Client: The target is a HigA2-like helix-turn-helix domain-containing protein from Pseudomonadaceae.

Target sequence: MGMIEASSGNLYADLGHTDADTMQAKAQTVVAIHQAIEDQQLSLDSAARLTGISRDELLAILSGQFRDHTLSALGRMQMEIHQCTKK

Starting binder: SKELEKLLKKIRKEAEKADKKGELISREFLREMAKEIIEAAKNSEKDKKRFLEFSIELAKSIKNRQLKQQLIFFLIAVQMMLANH

This is the structural model for those sequences.
């Protein structure tokens, strides 16, 4: 009986990222942040203000430089942007 | 580089086709494109910057919400690999 080789659902693992499950979860959160900013038509400056970080830091995160941010911190950023829209 | 530009044209064409159909791009296609783009751009800061610029442009151009999310996820994965080189 042969083992069925299932492709990984994790692109980050396929590319050799360390801690691929964690990095995938972080990336999914950053995608949600990107969508929330777009959905609310926020400027980068406004989104940075809402999340309590500099514009340059937010741009770096949105560009994939979030390895040193915890999943919890990224989730808080997403929540802070969503809470703005619930006014 | 010519190789990077060829790859970027290929992903753009596939993304535009999928957007018109309201479909996602196959995971196998994206995985292969990721590996090729990384190999093409990893040794050139100019190419890394070109890919970042392309990523922003492509994400903005996609209208289908789920496809846009798929592509942003893909583009971020490639950017992280390039940033480590």
């Amino acid at each position: 009986m042969g083992m069925i080789e299932a492709s990984s659902g994790n692109l980050y693992a396929d590319l050799g990222h360390t801690d691929a499950d964690t990095m995938q979860a972080k990336a999914q959160t950053v995608v949600a942040i990107h969508q929330a900013i777009e959905d609310q038509q926020l400027s980068l400056d406004s989104a940075a203000r809402l999340t309590g970080i500099s514009r340059d830091e937010l741009l770096a995160i949105l560009s994939g430089q979030f390895r040193d941010h915890t999943l919890s911190a990224l989730g808080r950023m997403q929540m802070e942007i969503h809470q703005c829209t619930k006014k | 580089s010519k190789e990077l530009e060829k790859l970027l044209k290929k992903i753009r064409k596939e993304a535009e086709k999928a957007d018109k159909k309201g479909e996602l791009i196959s995971r196998e296609f994206l995985r292969e494109m990721a590996k090729e783009i990384i190999e093409a751009a990893k040794n050139s800061e100019k190419d890394k910057k070109r890919f970042l610029e392309f990523s922003i442009e492509l994400a903005k151009s996609i209208k289908n919400r789920q496809l846009k999310q798929q592509l942003i996820f893909f583009l971020i994965a490639v950017q992280m690999m390039l940033a480590n080189h």

Consultant: Every structure and outcome here is a model's prediction, untested by experiment.

Client: Any binding penalty from K35R/F73H? The binder's K35 grazes target D14 and L15, while F73 lies against target L11, Y12, Q24, A27, Q28 and V31.

Consultant: Yes, a predicted penalty. The model cannot place this candidate reliably. A polar histidine may suit that largely nonpolar patch poorly, but the two mutations can't be separated.

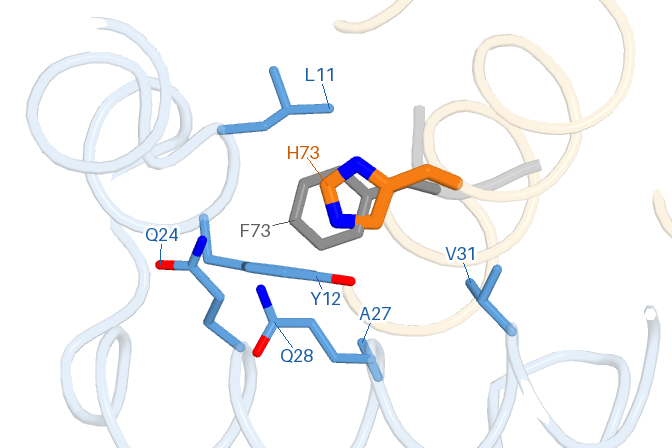
F73H beside target L11, Y12, Q24, A27, Q28 and V31, with the old side chain gray, the new one orange and target residues blue. In every panel, a dashed line is a polar contact in that particular model; the text counts only contacts that most of the models share.

Client: Predict the consequence of R65P/M80F for target engagement. R65 forms a salt bridge with target D39, and M80 sits among target Y12, H17, M23, G64 and F66.

Consultant: Probably no change in engagement. P65 loses the bridge and only brushes target Q35. F80 keeps target Y12, H17 and M23, trading G64 and F66 for R67. Binder R31 also loses its salt bridge to target D14. Either both mutations matter little or they offset each other.

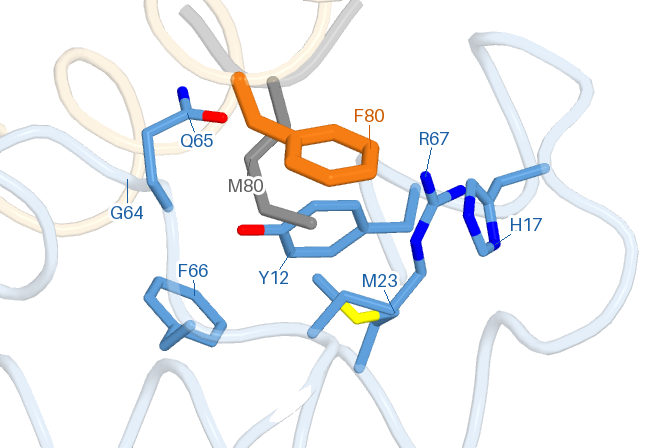
M80F with target Y12, H17, M23 and G64 through R67.

Client: Does M80F alone, in that same pocket, cost us anything in binding?

Consultant: No, it brings a large predicted gain and becomes the parent sequence. F80 again meets target Y12, H17, M23 and R67. A rigid aromatic ring plausibly fills this site better than flexible methionine, even though binder A77 loses its backbone hydrogen bonds to target Y12 and H17. By comparison, R65P appears to have cancelled this benefit, perhaps through the lost charge or a disturbed helix.

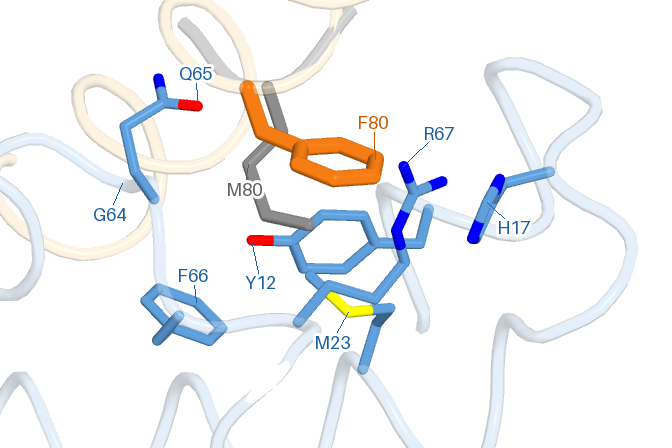
M80F among target Y12, H17, M23 and G64 through R67.

Client: I'm deciding whether to order Q69M/F80V. Q69 touches target V31, and F80 has the contacts you just described. Does it bind better or worse than the parent sequence?

Consultant: Worse; predicted binding drops sharply. M69 keeps target V31 and adds Q35. V80 still reaches target Y12, H17 and M23, with F66 replacing R67. I suspect valine leaves the pocket underfilled, though Q69M could contribute.

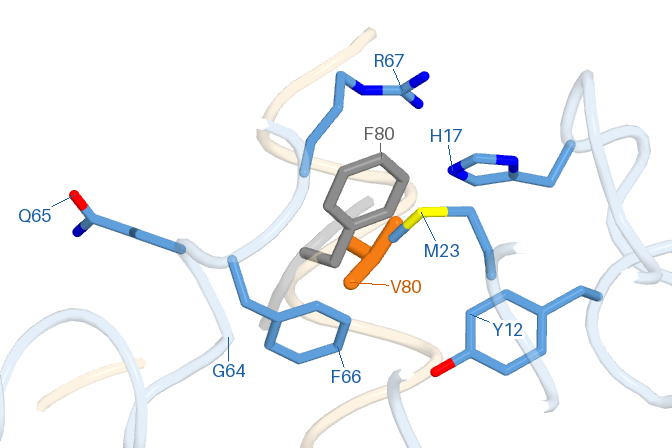
F80V with target Y12, H17, M23 and G64 through R67.

Client: Which direction does affinity move with Q69K, at that position next to target V31?

Consultant: Nowhere; predicted affinity stays put, and so does the parent sequence. K69 touches target V31 and Q35, as methionine did. The position seems tolerant of another long side chain, which points toward F80V in the previous loss without proving it.

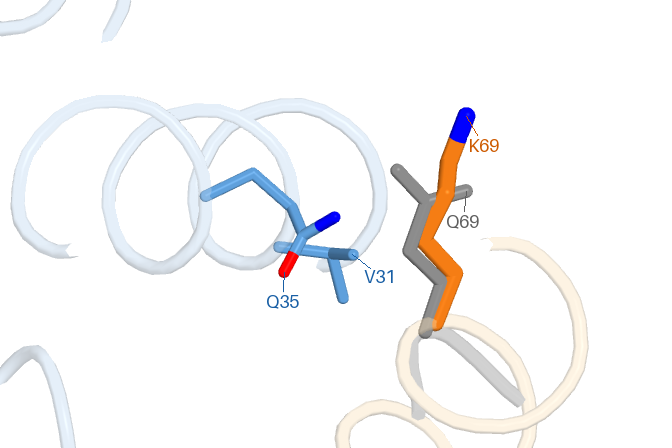
Q69K beside target V31 and Q35.

Client: Any binding penalty from R31M/A83E? R31 rests against target D14, and A83 skims target Q65.

Consultant: Yes, a large predicted penalty. M31 touches target L11, D14 and L15, and E83 settles against target Q65, so added contact doesn't explain it. Removing a positive charge near the acidic D14 while adding a negative one may be unfavorable, but neither mutation is isolated.

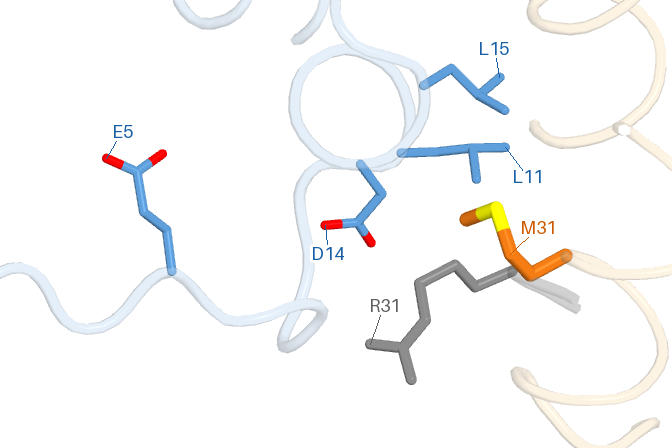
R31M with target E5, L11, D14 and L15.

Client: Predict the consequence of I38T for target engagement. I38 leans on target L15.

Consultant: Probably much weaker engagement. T38 makes no lasting contact with the target, and binder K68 no longer nestles against target E38. The smaller, polar threonine likely gives up a useful hydrophobic contact with the leucine.

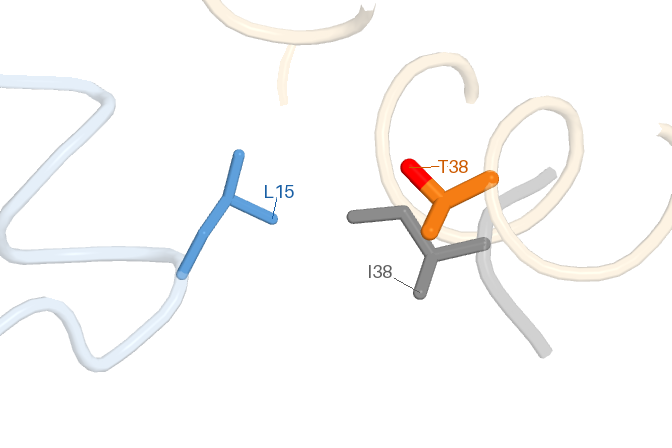
I38T beside target L15.

Client: Does I38Y/I76H cost us anything? Besides I38 on target L15, this changes I76, which contacts target A27, V30 and F66.

Consultant: Yes, much of the predicted binding is lost. Y38 also fails to hold L15, so extra bulk is no apparent substitute for isoleucine's shape. H76 touches target V30, L62, G64 and F66 and hydrogen-bonds to the L62 backbone. That bond may not repay burying a polar ring, though either mutation could be responsible.

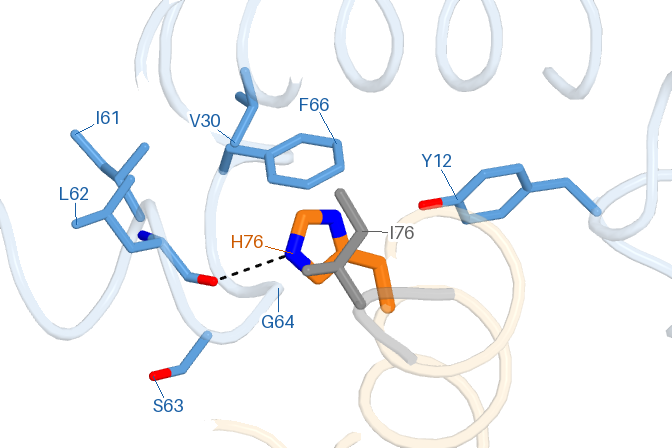
I76H with target Y12, V30, I61 through G64, and F66.

Client: I'm considering ordering K68L/F80L. K68 lies along target E38 and forms a salt bridge with it, and F80 occupies the pocket by target Y12. Better or worse than the parent sequence?

Consultant: Far worse, by prediction. No dependable bound arrangement emerges, so I can't describe new contacts. Losing the aromatic ring, the charge pair or both could account for it.

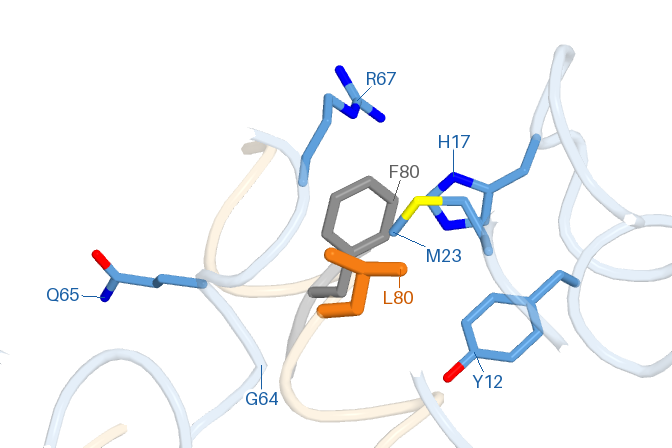
F80L with target Y12, H17, M23, G64, Q65 and R67.

Client: Which direction does affinity move with R27E/Q79L? R27 touches target G9, and Q79 touches target S63.

Consultant: Downward, in the model. E27 only grazes G9, while L79 keeps S63. A negative charge may be unwelcome near target E5 and D14, but Q79L could share the blame.

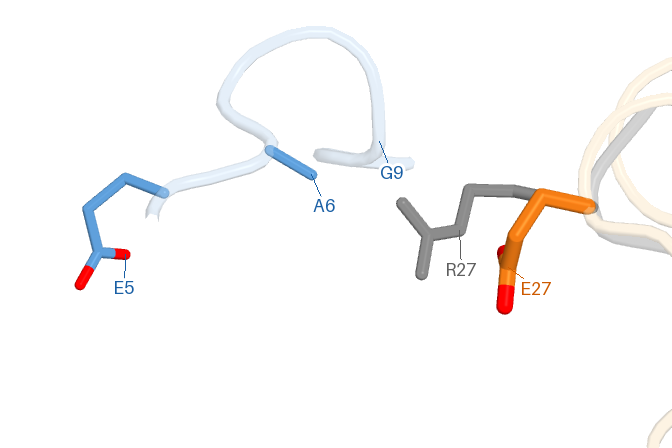
R27E with target E5, A6 and G9.

Client: Any binding penalty from F73L/I76L? In the parent sequence, F73 contacts target Y12, Q24, A27 and V31, and I76 contacts target A27, V30 and F66.

Consultant: None; it's a predicted bonus, and both mutations enter the parent sequence. L73 lies against target A27, Q28 and V31, and L76 against target V30, S63, G64 and F66. Binder R27 also gains a salt bridge to target D14. The leucines, one helical turn apart, may fit this nonpolar surface better together, though I can't credit either alone.

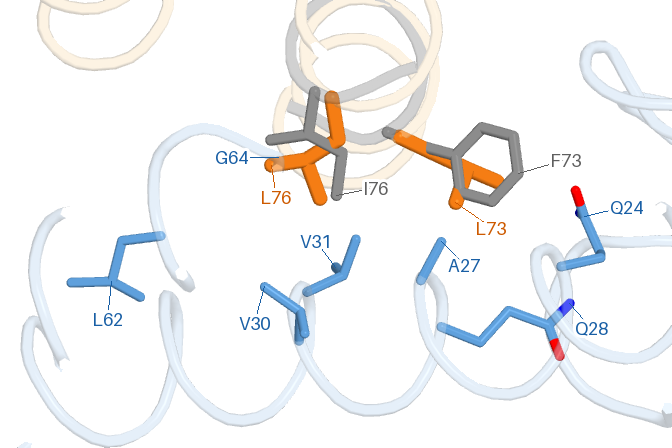
F73L/I76L with target Q24, A27, Q28, V30, V31, L62 and G64.

Client: Predict the consequence of A34I/I72V for target engagement. A34 touches target L15, and I72 touches target V31 and H34.

Consultant: Probably much weaker engagement. I34 adds target L11, and V72 keeps the same partners, so the contacts offer no clear explanation. Isoleucine might crowd a space suited to alanine, or valine might fill its own site less well.

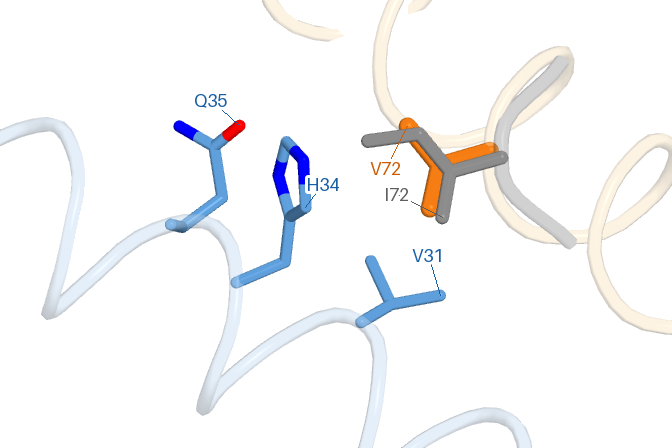
I72V beside target V31, H34 and Q35.

Client: Does Q70Y/L76M cost us anything? Q70 has no consistent target contact, and L76 meets target V30, S63, G64 and F66.

Consultant: No cost; predicted binding holds, and the parent sequence stays. Y70 remains clear of the target, while M76 keeps leucine's partners and adds target A27. Position 76 seems to accept another nonpolar chain of similar size.

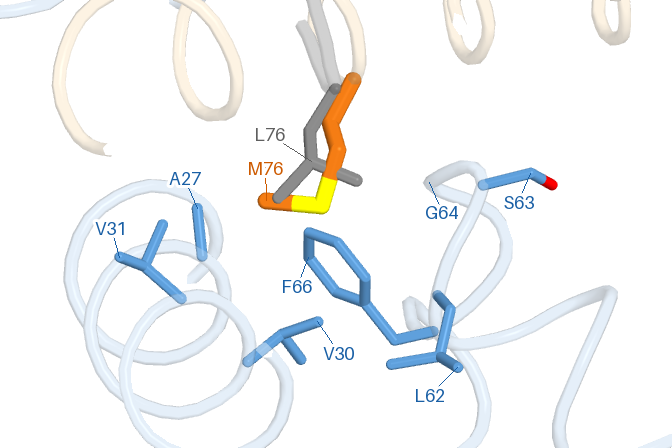
L76M with target A27, V30, V31, L62, S63, G64 and F66.

Client: I'm deciding whether to order K68Q, which changes the lysine paired with target E38. Does it bind better or worse than the parent sequence?

Consultant: Neither; the prediction is about the same, so we keep K68. Q68 hydrogen-bonds to target Q35 and E38, and binder R65 and Q69 gain hydrogen bonds to that Q35 too. These polar contacts plausibly make up for the salt bridge.

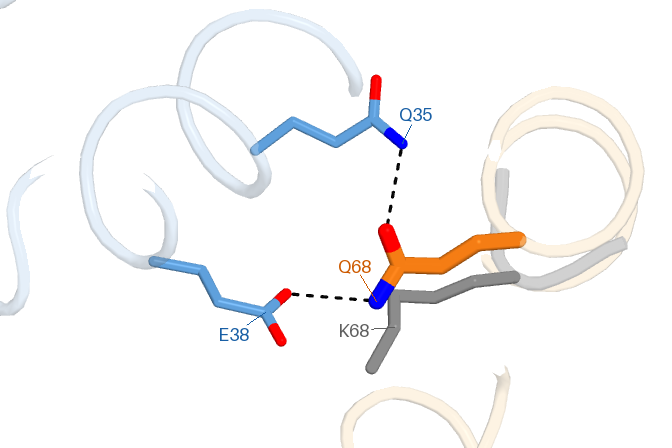
K68Q beside target Q35 and E38.

Client: Which direction does affinity move with R65G? R65 still forms its salt bridge with target D39.

Consultant: Predicted affinity moves downward. G65 has no stable target contact, and binder R27 loses its bridge to target D14. As with proline, the charge pair with D39 disappears, and the cost may come from that or from glycine loosening the helix.

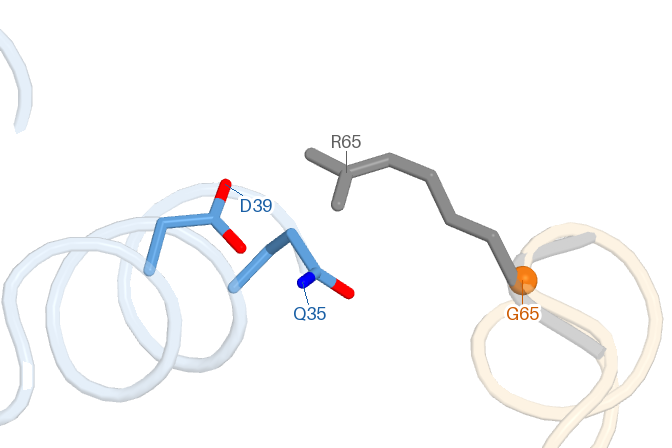
R65G with target Q35 and D39.

Client: Any binding penalty from K68Y/F80S? K68 pairs with target E38, and F80 contacts target Y12, H17, M23 and R67.

Consultant: Yes, a penalty is expected. Y68 touches target Q35 and hydrogen-bonds to the target H34 backbone. S80 keeps only Y12 and adds a hydrogen bond to the target G64 backbone. Binder R27 also lets go of target G9 and D14. An emptied pocket is a plausible cause, though position 68 changes too.

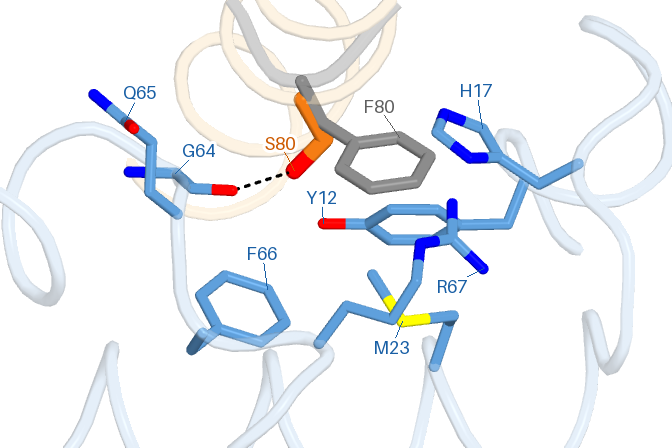
F80S with target Y12, H17, M23 and G64 through R67.

Client: Predict the consequence of R27Y/M81F for target engagement. R27 touches target S8 and G9 and forms a salt bridge with D14, while M81 touches target L15.

Consultant: Probably stronger engagement, and this becomes the parent sequence. Y27 lies against target G9, L11 and D14, hydrogen-bonding to D14 and to the backbone of N10 and L11. F81 reaches target Y12, L15 and H17. Binder A34 and I38 lose contact with that L15, while K35 gains it. Tyrosine offers both a ring and a hydroxyl, and phenylalanine covers more surface, so either or both may help.

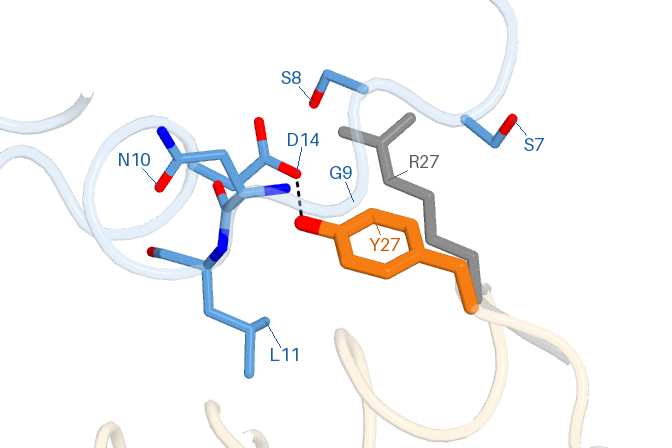
R27Y with target S7 through L11, and D14.

Client: Does F74T cost us anything? F74 touches target L11.

Consultant: No cost; predicted binding holds, leaving the parent sequence unchanged. T74 still touches L11, and binder Y27 adds target S7. The ring at 74 appears dispensable.

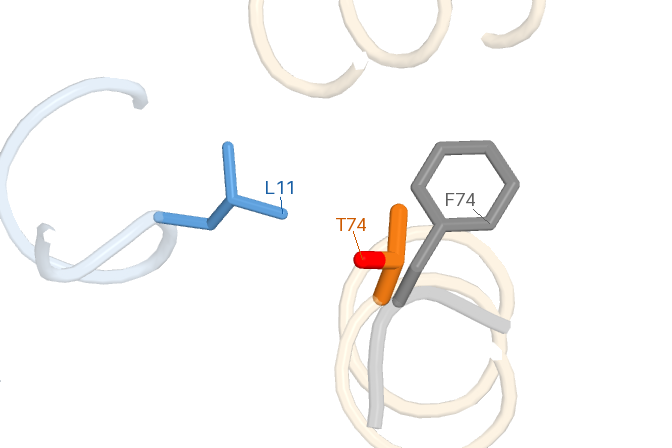
F74T beside target L11.

Client: Which design comes out best overall?

Consultant: The one carrying R27Y/F73L/I76L/M80F/M81F, which is predicted to bind far better than the start, with a confidently modelled interface.

Final sequence: SKELEKLLKKIRKEAEKADKKGELISYEFLREMAKEIIEAAKNSEKDKKRFLEFSIELAKSIKNRQLKQQLILFLLAVQFFLANH

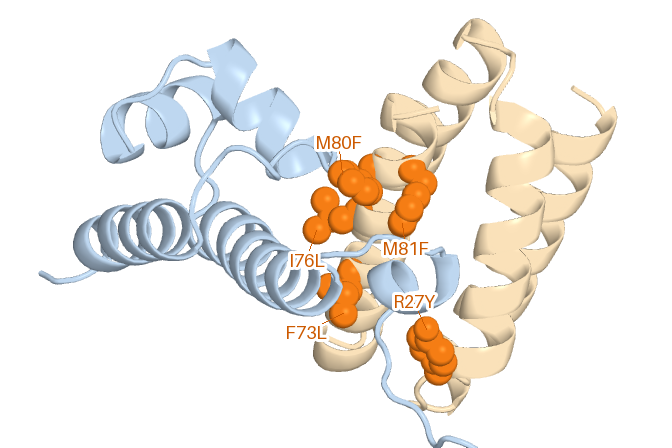
The whole final complex, with the target pale blue, the binder pale orange and side chains that differ from the start as orange spheres.

Client: What does this target want from a binder?

Consultant: The predictions favor a nonpolar face on the binder's fourth helix. The clearest preference is phenylalanine at 80, among target Y12, H17, M23 and R67. Leucines at 73 and 76, alongside I72, cover the surface around target V30 and V31, and methionine seems acceptable at 76. F81 near target Y12 and L15 is favored together with Y27, which hydrogen-bonds to the target's N10 and L11 backbone and to D14.

At the edge, they favor arginine at 65 for target D39, and lysine or glutamine at 68 for target E38. Positions 69 and 74, and probably 70, have some latitude.

They argue against proline or glycine at 65, and against threonine at 38, although I38 no longer touches the target in the final design. On the weaker evidence of paired mutations, avoid valine, leucine or serine at 80, histidine at 73 or 76, glutamate at 27 and tyrosine at 38, and leave R31, A34, I72 and A83 as they are.